Client: The target is an Lrp/AsnC family transcriptional regulator from a Candidatus Bathyarchaeota archaeon: MVIIYVLVVTEVGKENEIAKELSKIKGVTEAKTVYGEFDVVARIEAENLKEVDEIITTVRKVSGIIRTVTLISA

The starting nanobody, numbered sequentially, is: QVQLVESGGGSVQAGGSLRLSCAASGSISSIDDLGWFRQAPGKEREGVAALTNDGRDEYYANSVKGRFTVSLDNAKNTVYLQMNSLKPEDTALYYCAAGPDAFRLFYGLGEDYYWGQGTQVTVSA

This is the structural model for those sequences.
């Protein structure tokens, strides 16, 4: 099992919408708005790296995301 | 042909900082992503950080989070790895690599990557 955190910067005013959209993606176990440099934090659980790749690709396609930082367990 | 040239390695004491550079030349596509790897003696090569070519998506190993920062200078076709709060465990040969997908590059997934020669980083206690 692989656990990954994606830190997301969104377009102004889309924080809640994007958190909701990310929460619907299979493999995203939690997505919530936060304060600070980033607007949304998403938690991903997957069985293997191929599944993580698919989930991250889906996350990156969500409209309104400006940039991300992904933290990967070795 | 794409050529990647790393520089900026050296010896520092624990707690010190180094900035690695990877200059890309040749026919590197503006769509190629860049990443940093390291290999310590007797260990397998591991991904350290990666960055998409538009600078939007950054990837870090947990072991370096908060200490290392990857960045891109599009005008110079150069990616940097700023390494702060260095530890003896960071001692390794550091490689730059280029490929079509930063996430896949980070894990060494795929076959059509370009690799640099490496630059040595040594951190003494």

Consultant: All structures and outcomes here come from prediction, with no binding measured.

Client: What does E58K/Y59F/F106H/Y107W do? In the binder's CDR2, Glu58 pairs backbones with target Thr68 and Thr70, and Tyr59 hydrogen-bonds to target Arg60. In CDR3, Phe106 and Tyr107 rest on target Ile72.

Consultant: It is far less likely to bind, by the model. No reliable pose emerges, and the four mutations cannot be judged separately.

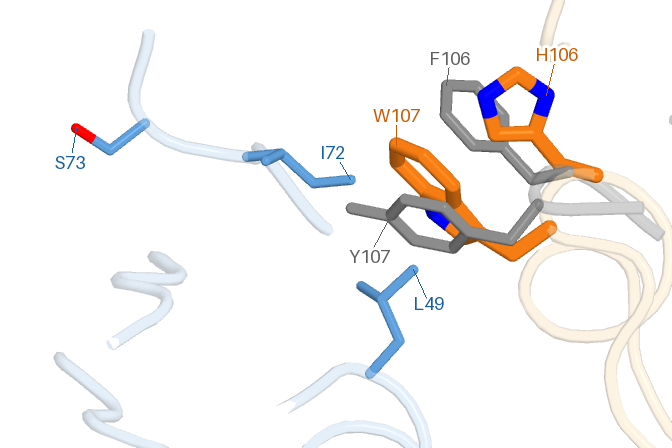
Y107W and F106H near target Leu49, Ile72 and Ser73, with old side chains gray, new ones orange and target residues blue. Dashes in these pictures mark polar contacts in a single prediction; the text goes by what most predictions agree on, which may be fewer bonds.

Client: And Y59F alone? Besides bonding to target Arg60, Tyr59 lies against target Thr70 and Ile72.

Consultant: This variant comes out ahead in the prediction and becomes the current lead. Phe59 keeps the packing and loses the hydrogen bond, while binder Arg56 gains one to the target's Arg60 backbone. The ring seems to be the useful part.

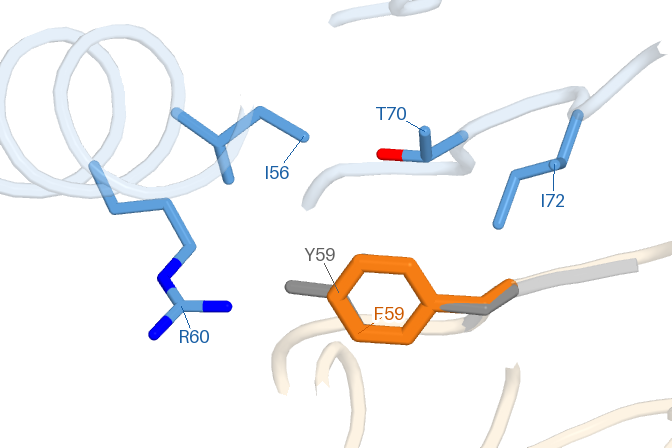
Y59F with target Arg60, Thr70 and Ile72.

Client: What about R56S/F103Y/F106D/Y107G? Arg56 lies along target Ile66 and Arg67, Phe103 covers target Val52, Asp53, Ile56 and Ile72, and Phe106 and Tyr107 also touch Ile72.

Consultant: The combination is predicted to be severely damaging, with no dependable pose. Removing two rings from a hydrophobic patch is a plausible cause, though Arg56 changes too.

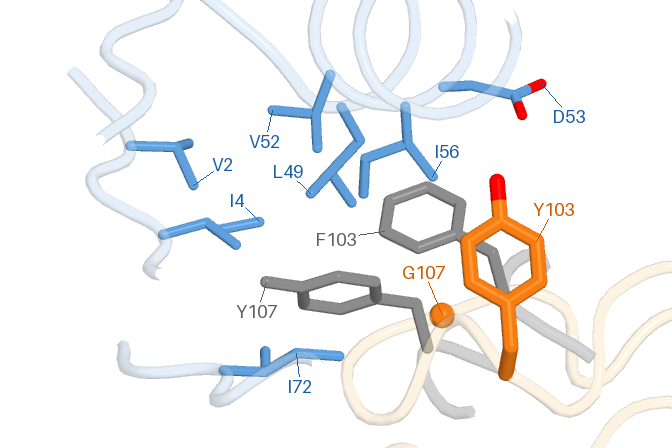
F103Y and Y107G, overlaid on the earlier pose, near target Leu49, Val52, Ile56 and Ile72.

Client: How does R56Y/D101Y/R104Q/L109F fare? Arg56 bonds to the target's backbone. In CDR3, Asp101 sits near the like-charged target Asp53, Arg104 forms a salt bridge with it, and Leu109 touches target Leu49.

Consultant: It falls far behind in the prediction. The model cannot place the binder with any certainty, so the cause stays open.

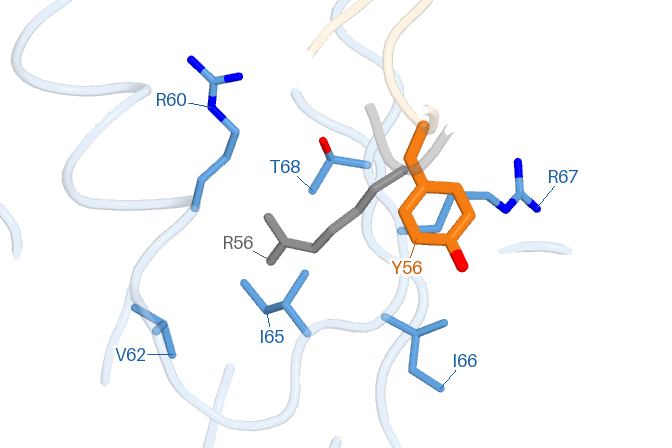
R56Y with target Arg60, Ile65, Ile66 and Arg67.

Client: Take R56I by itself. Arg56 pairs backbones with target Thr68, besides contacting target Arg60, Ile66 and Arg67.

Consultant: That one mutation makes the binder much less likely to bind, by the model, and leaves no credible pose. Isoleucine probably lacks the reach and hydrogen-bond donors that let arginine engage the target's backbone.

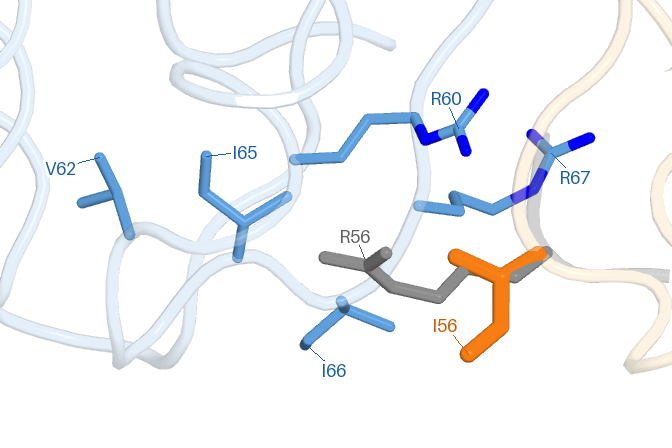
R56I with target Arg60, Ile65, Ile66 and Arg67.

Client: Suppose we make E58A/F59E/R104Y/Y107N. Glu58 touches target Val69, Phe59 target Thr70 and Ile72, Arg104 target Asp53, and Tyr107 target Leu49 and Ile72.

Consultant: The prediction puts it well behind, without a settled pose. Polar replacements for two rings on target Ile72 may be responsible, but neither is tested alone.

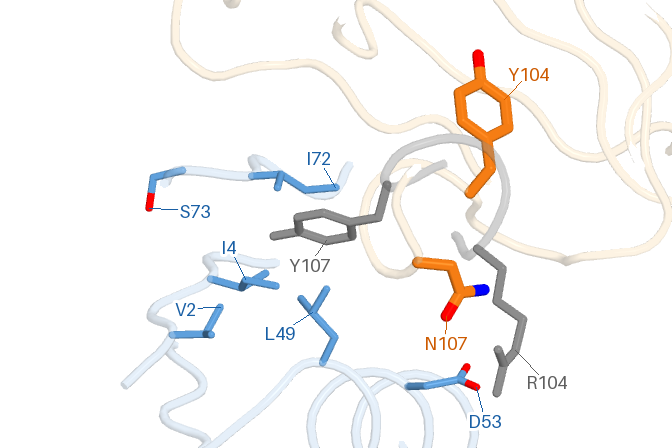
Y107N and R104Y, overlaid on the earlier pose, near target Leu49, Asp53 and Ile72.

Client: What of R56E, replacing the arginine that runs along target Ile66 and Arg67 and bonds to target Arg60's backbone?

Consultant: It is predicted to be very damaging, and no trustworthy complex forms. Glutamate is long and polar, but cannot donate hydrogen bonds to backbone carbonyls, which may be what this site favors.

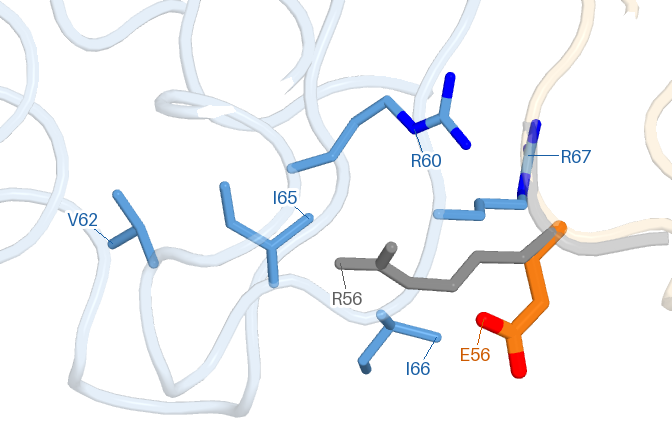
R56E with target Arg60, Ile65, Ile66 and Arg67.

Client: How about D32Y/L34F/F59Y/D101N? Asp32 and Leu34, in CDR1, make no lasting target contact. Phe59 rests on target Thr70 and Ile72, and Asp101 is near target Asp53.

Consultant: This comes out behind in the prediction. Tyr59 bonds to target Arg60 again, binder Arg56 loses its bond there, Asn101 only grazes target Asp53, and the CDR1 positions remain out of contact. The restored hydroxyl is a suspect, given the earlier single mutation.

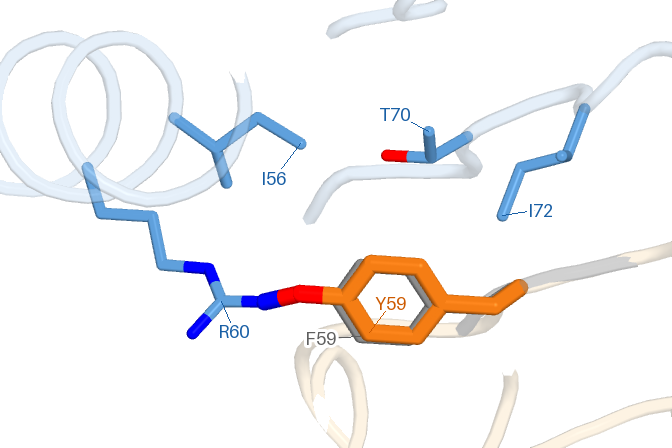
F59Y with target Arg60, Thr70 and Ile72.

Client: And D32Y/F59Y/Y107F/G110A? Asp32 and Gly110 have no stable target contacts, while Phe59 and Tyr107 share target Ile72.

Consultant: By the model, it is less likely to bind. Phe107 keeps target Leu49 and Ile72, but binder Phe103 slips off Ile72. Tyr59 regains its bond to target Arg60 and may again be a cost, as may Tyr32, present in both variants.

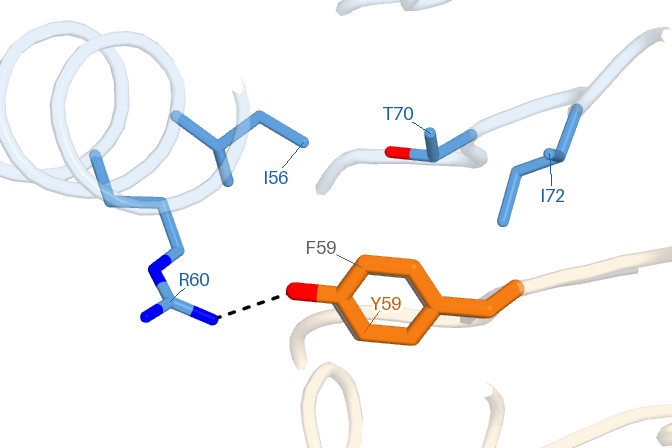
F59Y beside target Ile56, Arg60, Thr70 and Ile72.

Client: What happens with R56L/F59M/D101G/Y107F? Arg56 and Phe59 line the target strand, Asp101 neighbors target Asp53, and Tyr107 touches target Leu49 and Ile72.

Consultant: The set is predicted to be damaging. Leu56 keeps the backbone pairing with target Thr68 but loses the bond to target Arg60, so a pose can survive without arginine. Met59 retains its packing and Gly101 loses contact. Phe107 spreads onto target Ile4, Val52, Asp53 and Ile56, while binder Phe103 shifts toward target Arg60. One ring apparently displaces the other.

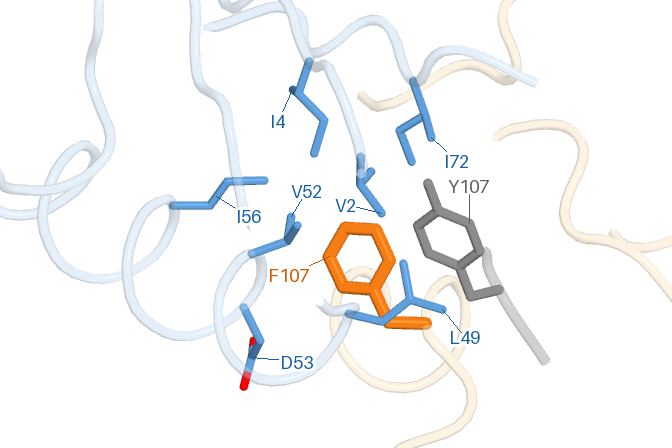
Y107F among target Ile4, Leu49, Val52, Ile56 and Ile72.

Client: Consider D57L/D101T/F106W/Y107H. Asp57 forms a salt bridge with target Arg60 and a hydrogen bond to target Thr68. Asp101 is near target Asp53, and Phe106 and Tyr107 lie on target Ile72.

Consultant: It lands far behind in the prediction, with no convincing pose. Bulkier tryptophan and more polar histidine might disturb the CDR3 packing, but that is conjecture.

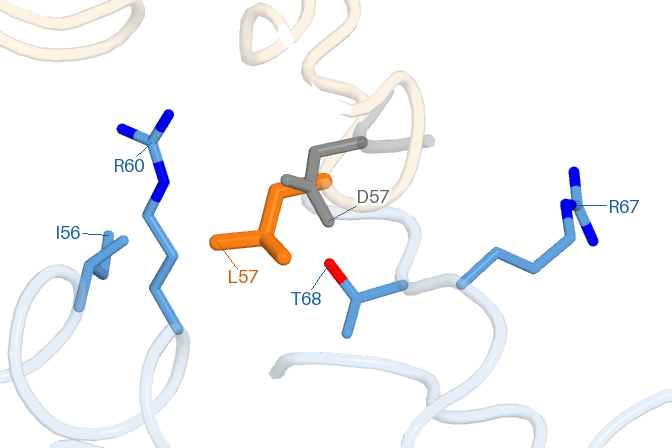
D57L with target Arg60, Arg67 and Thr68.

Client: What about D57A/R104F/Y107F? Asp57 and Arg104 form salt bridges with target Arg60 and Asp53 respectively, and Tyr107 touches target Leu49 and Ile72.

Consultant: This is predicted to be advantageous and becomes the current lead, keeping Phe59. Ala57 still touches target Arg60, Phe104 lies on target Lys50 and Asp53, and Phe107 holds the same partners. Binder Phe59 gains target Ile56 and binder Phe103 gains target Leu49, though binder Arg56 loses two contacts. Broader nonpolar packing seems to outweigh both salt bridges, with the credit shared.

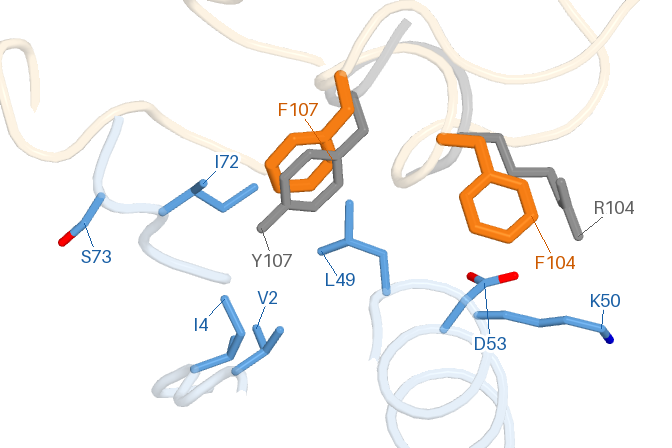
Y107F and R104F with target Leu49, Lys50, Asp53 and Ile72.

Client: And I28L/I31D/L34F/D101N? The three CDR1 residues have no persistent target contact, and Asp101 still sits near target Asp53.

Consultant: The variant is more likely to bind, by the model, so all four mutations join the current lead. Asn101 hydrogen-bonds to target Asp53, while binder Phe59 loses target Ile56. Replacing repulsion with a hydrogen bond is a likely reason, although D101N also appeared in a variant that fell behind. CDR1 stays out of contact and could contribute indirectly.

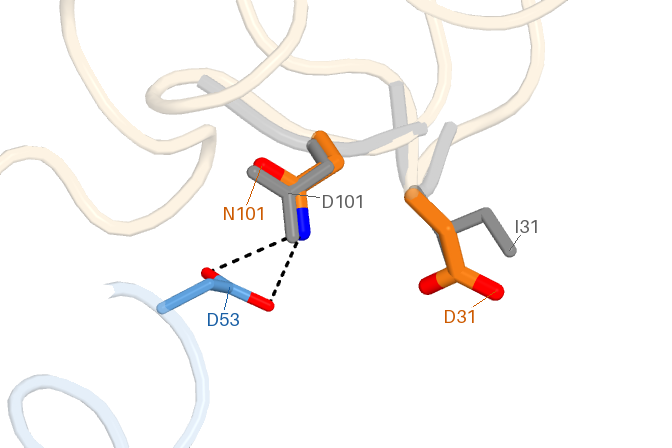
D101N and I31D, with target Asp53.

Client: How does A57D/F59Y/F104W/F107Y compare? Ala57 touches target Arg60, Phe59 target Thr70 and Ile72, Phe104 target Lys50 and Asp53, and Phe107 target Leu49 and Ile72.

Consultant: It comes out far behind in the prediction. Yet Asp57 restores the salt bridge, Tyr59 bonds to target Arg60, Trp104 bonds to target Asp53, and Tyr107 keeps its packing. These contacts do not explain the drop, though polar groups can lose more by leaving water than they gain by bonding.

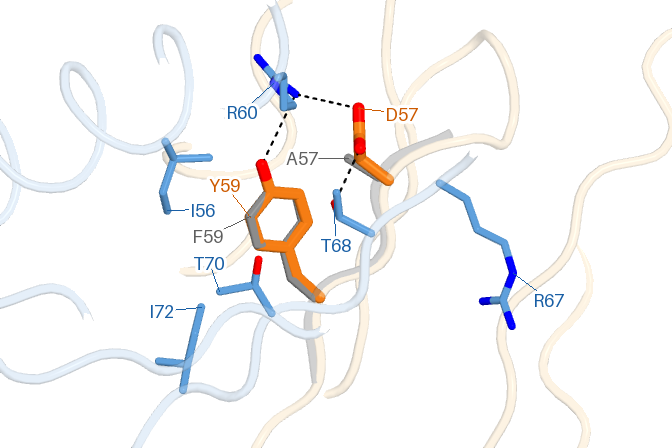
F59Y and A57D with target Arg60, Thr68, Thr70 and Ile72.

Client: What does A57R/E58L/F103L/F106L do? Ala57 is against target Arg60, Glu58 forms a salt bridge with target Arg67, Phe103 spans the target helix and Ile72, and Phe106 also touches Ile72.

Consultant: The model rates it much less likely to bind and finds no clear pose. Arg57 could repel target Arg60, and leucines may cover less than the rings did, but neither effect is isolated.

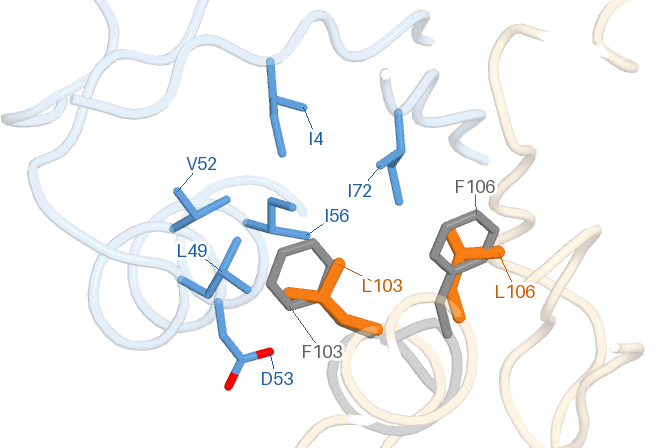
F103L and F106L, overlaid on the earlier pose, near target Leu49, Val52, Ile56 and Ile72.

Client: And F104S alone? Phe104 lies across target Lys50 and Asp53.

Consultant: It is predicted to be damaging. Ser104 hydrogen-bonds to target Asp53 but loses Lys50, and new contacts from binder Phe59 and Leu109 do not compensate. Covering this part of the helix seems worth more than a hydrogen bond.

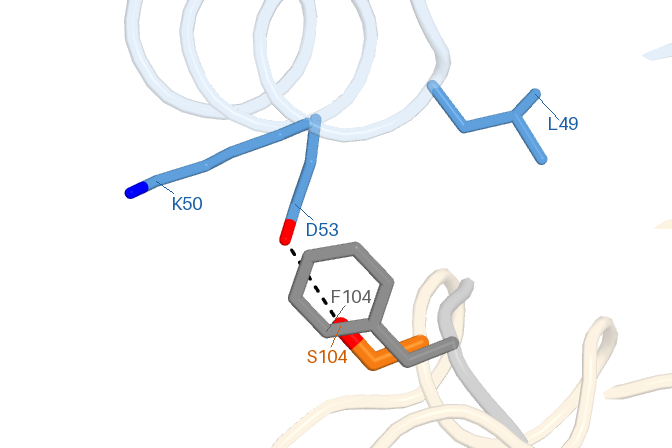
F104S with target Leu49, Lys50 and Asp53.

Client: Which design is best overall?

Consultant: The one carrying I28L/I31D/L34F/D57A/Y59F/D101N/R104F/Y107F, far ahead of the start in the prediction and with a confidently modelled interface: QVQLVESGGGSVQAGGSLRLSCAASGSLSSDDDFGWFRQAPGKEREGVAALTNDGRAEFYANSVKGRFTVSLDNAKNTVYLQMNSLKPEDTALYYCAAGPNAFFLFFGLGEDYYWGQGTQVTVSA

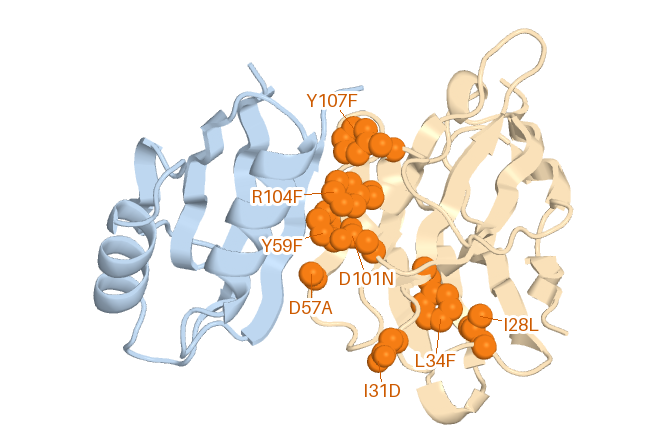
The whole final complex, target pale blue and binder pale orange, with side chains that differ from the start as orange spheres.

Client: So what does this target want from a binder?

Consultant: The predictions favor backbone pairing along the target strand from Thr68 to Ile72, through binder Arg56, Glu58, Tyr60 and Asn62. They favor arginine at 56, which in the best design bonds to the backbone of target Ile65 and Ile66, and phenylalanine at 59. Binder Asp54 and Glu58 pair with target Arg60 and Arg67, while alanine suffices at 57.

In CDR3, they favor phenylalanines at 103, 104, 106 and 107, covering the target helix from Leu49 to Ile56 and nearby Ile72, with a neutral hydrogen-bonding residue at 101 facing target Asp53. The evidence for most of these comes from combined mutations.

They disfavor isoleucine or glutamate at 56, tyrosine at 59 and serine at 104. More broadly, trading ring packing for extra polar contacts tends to lower predicted binding.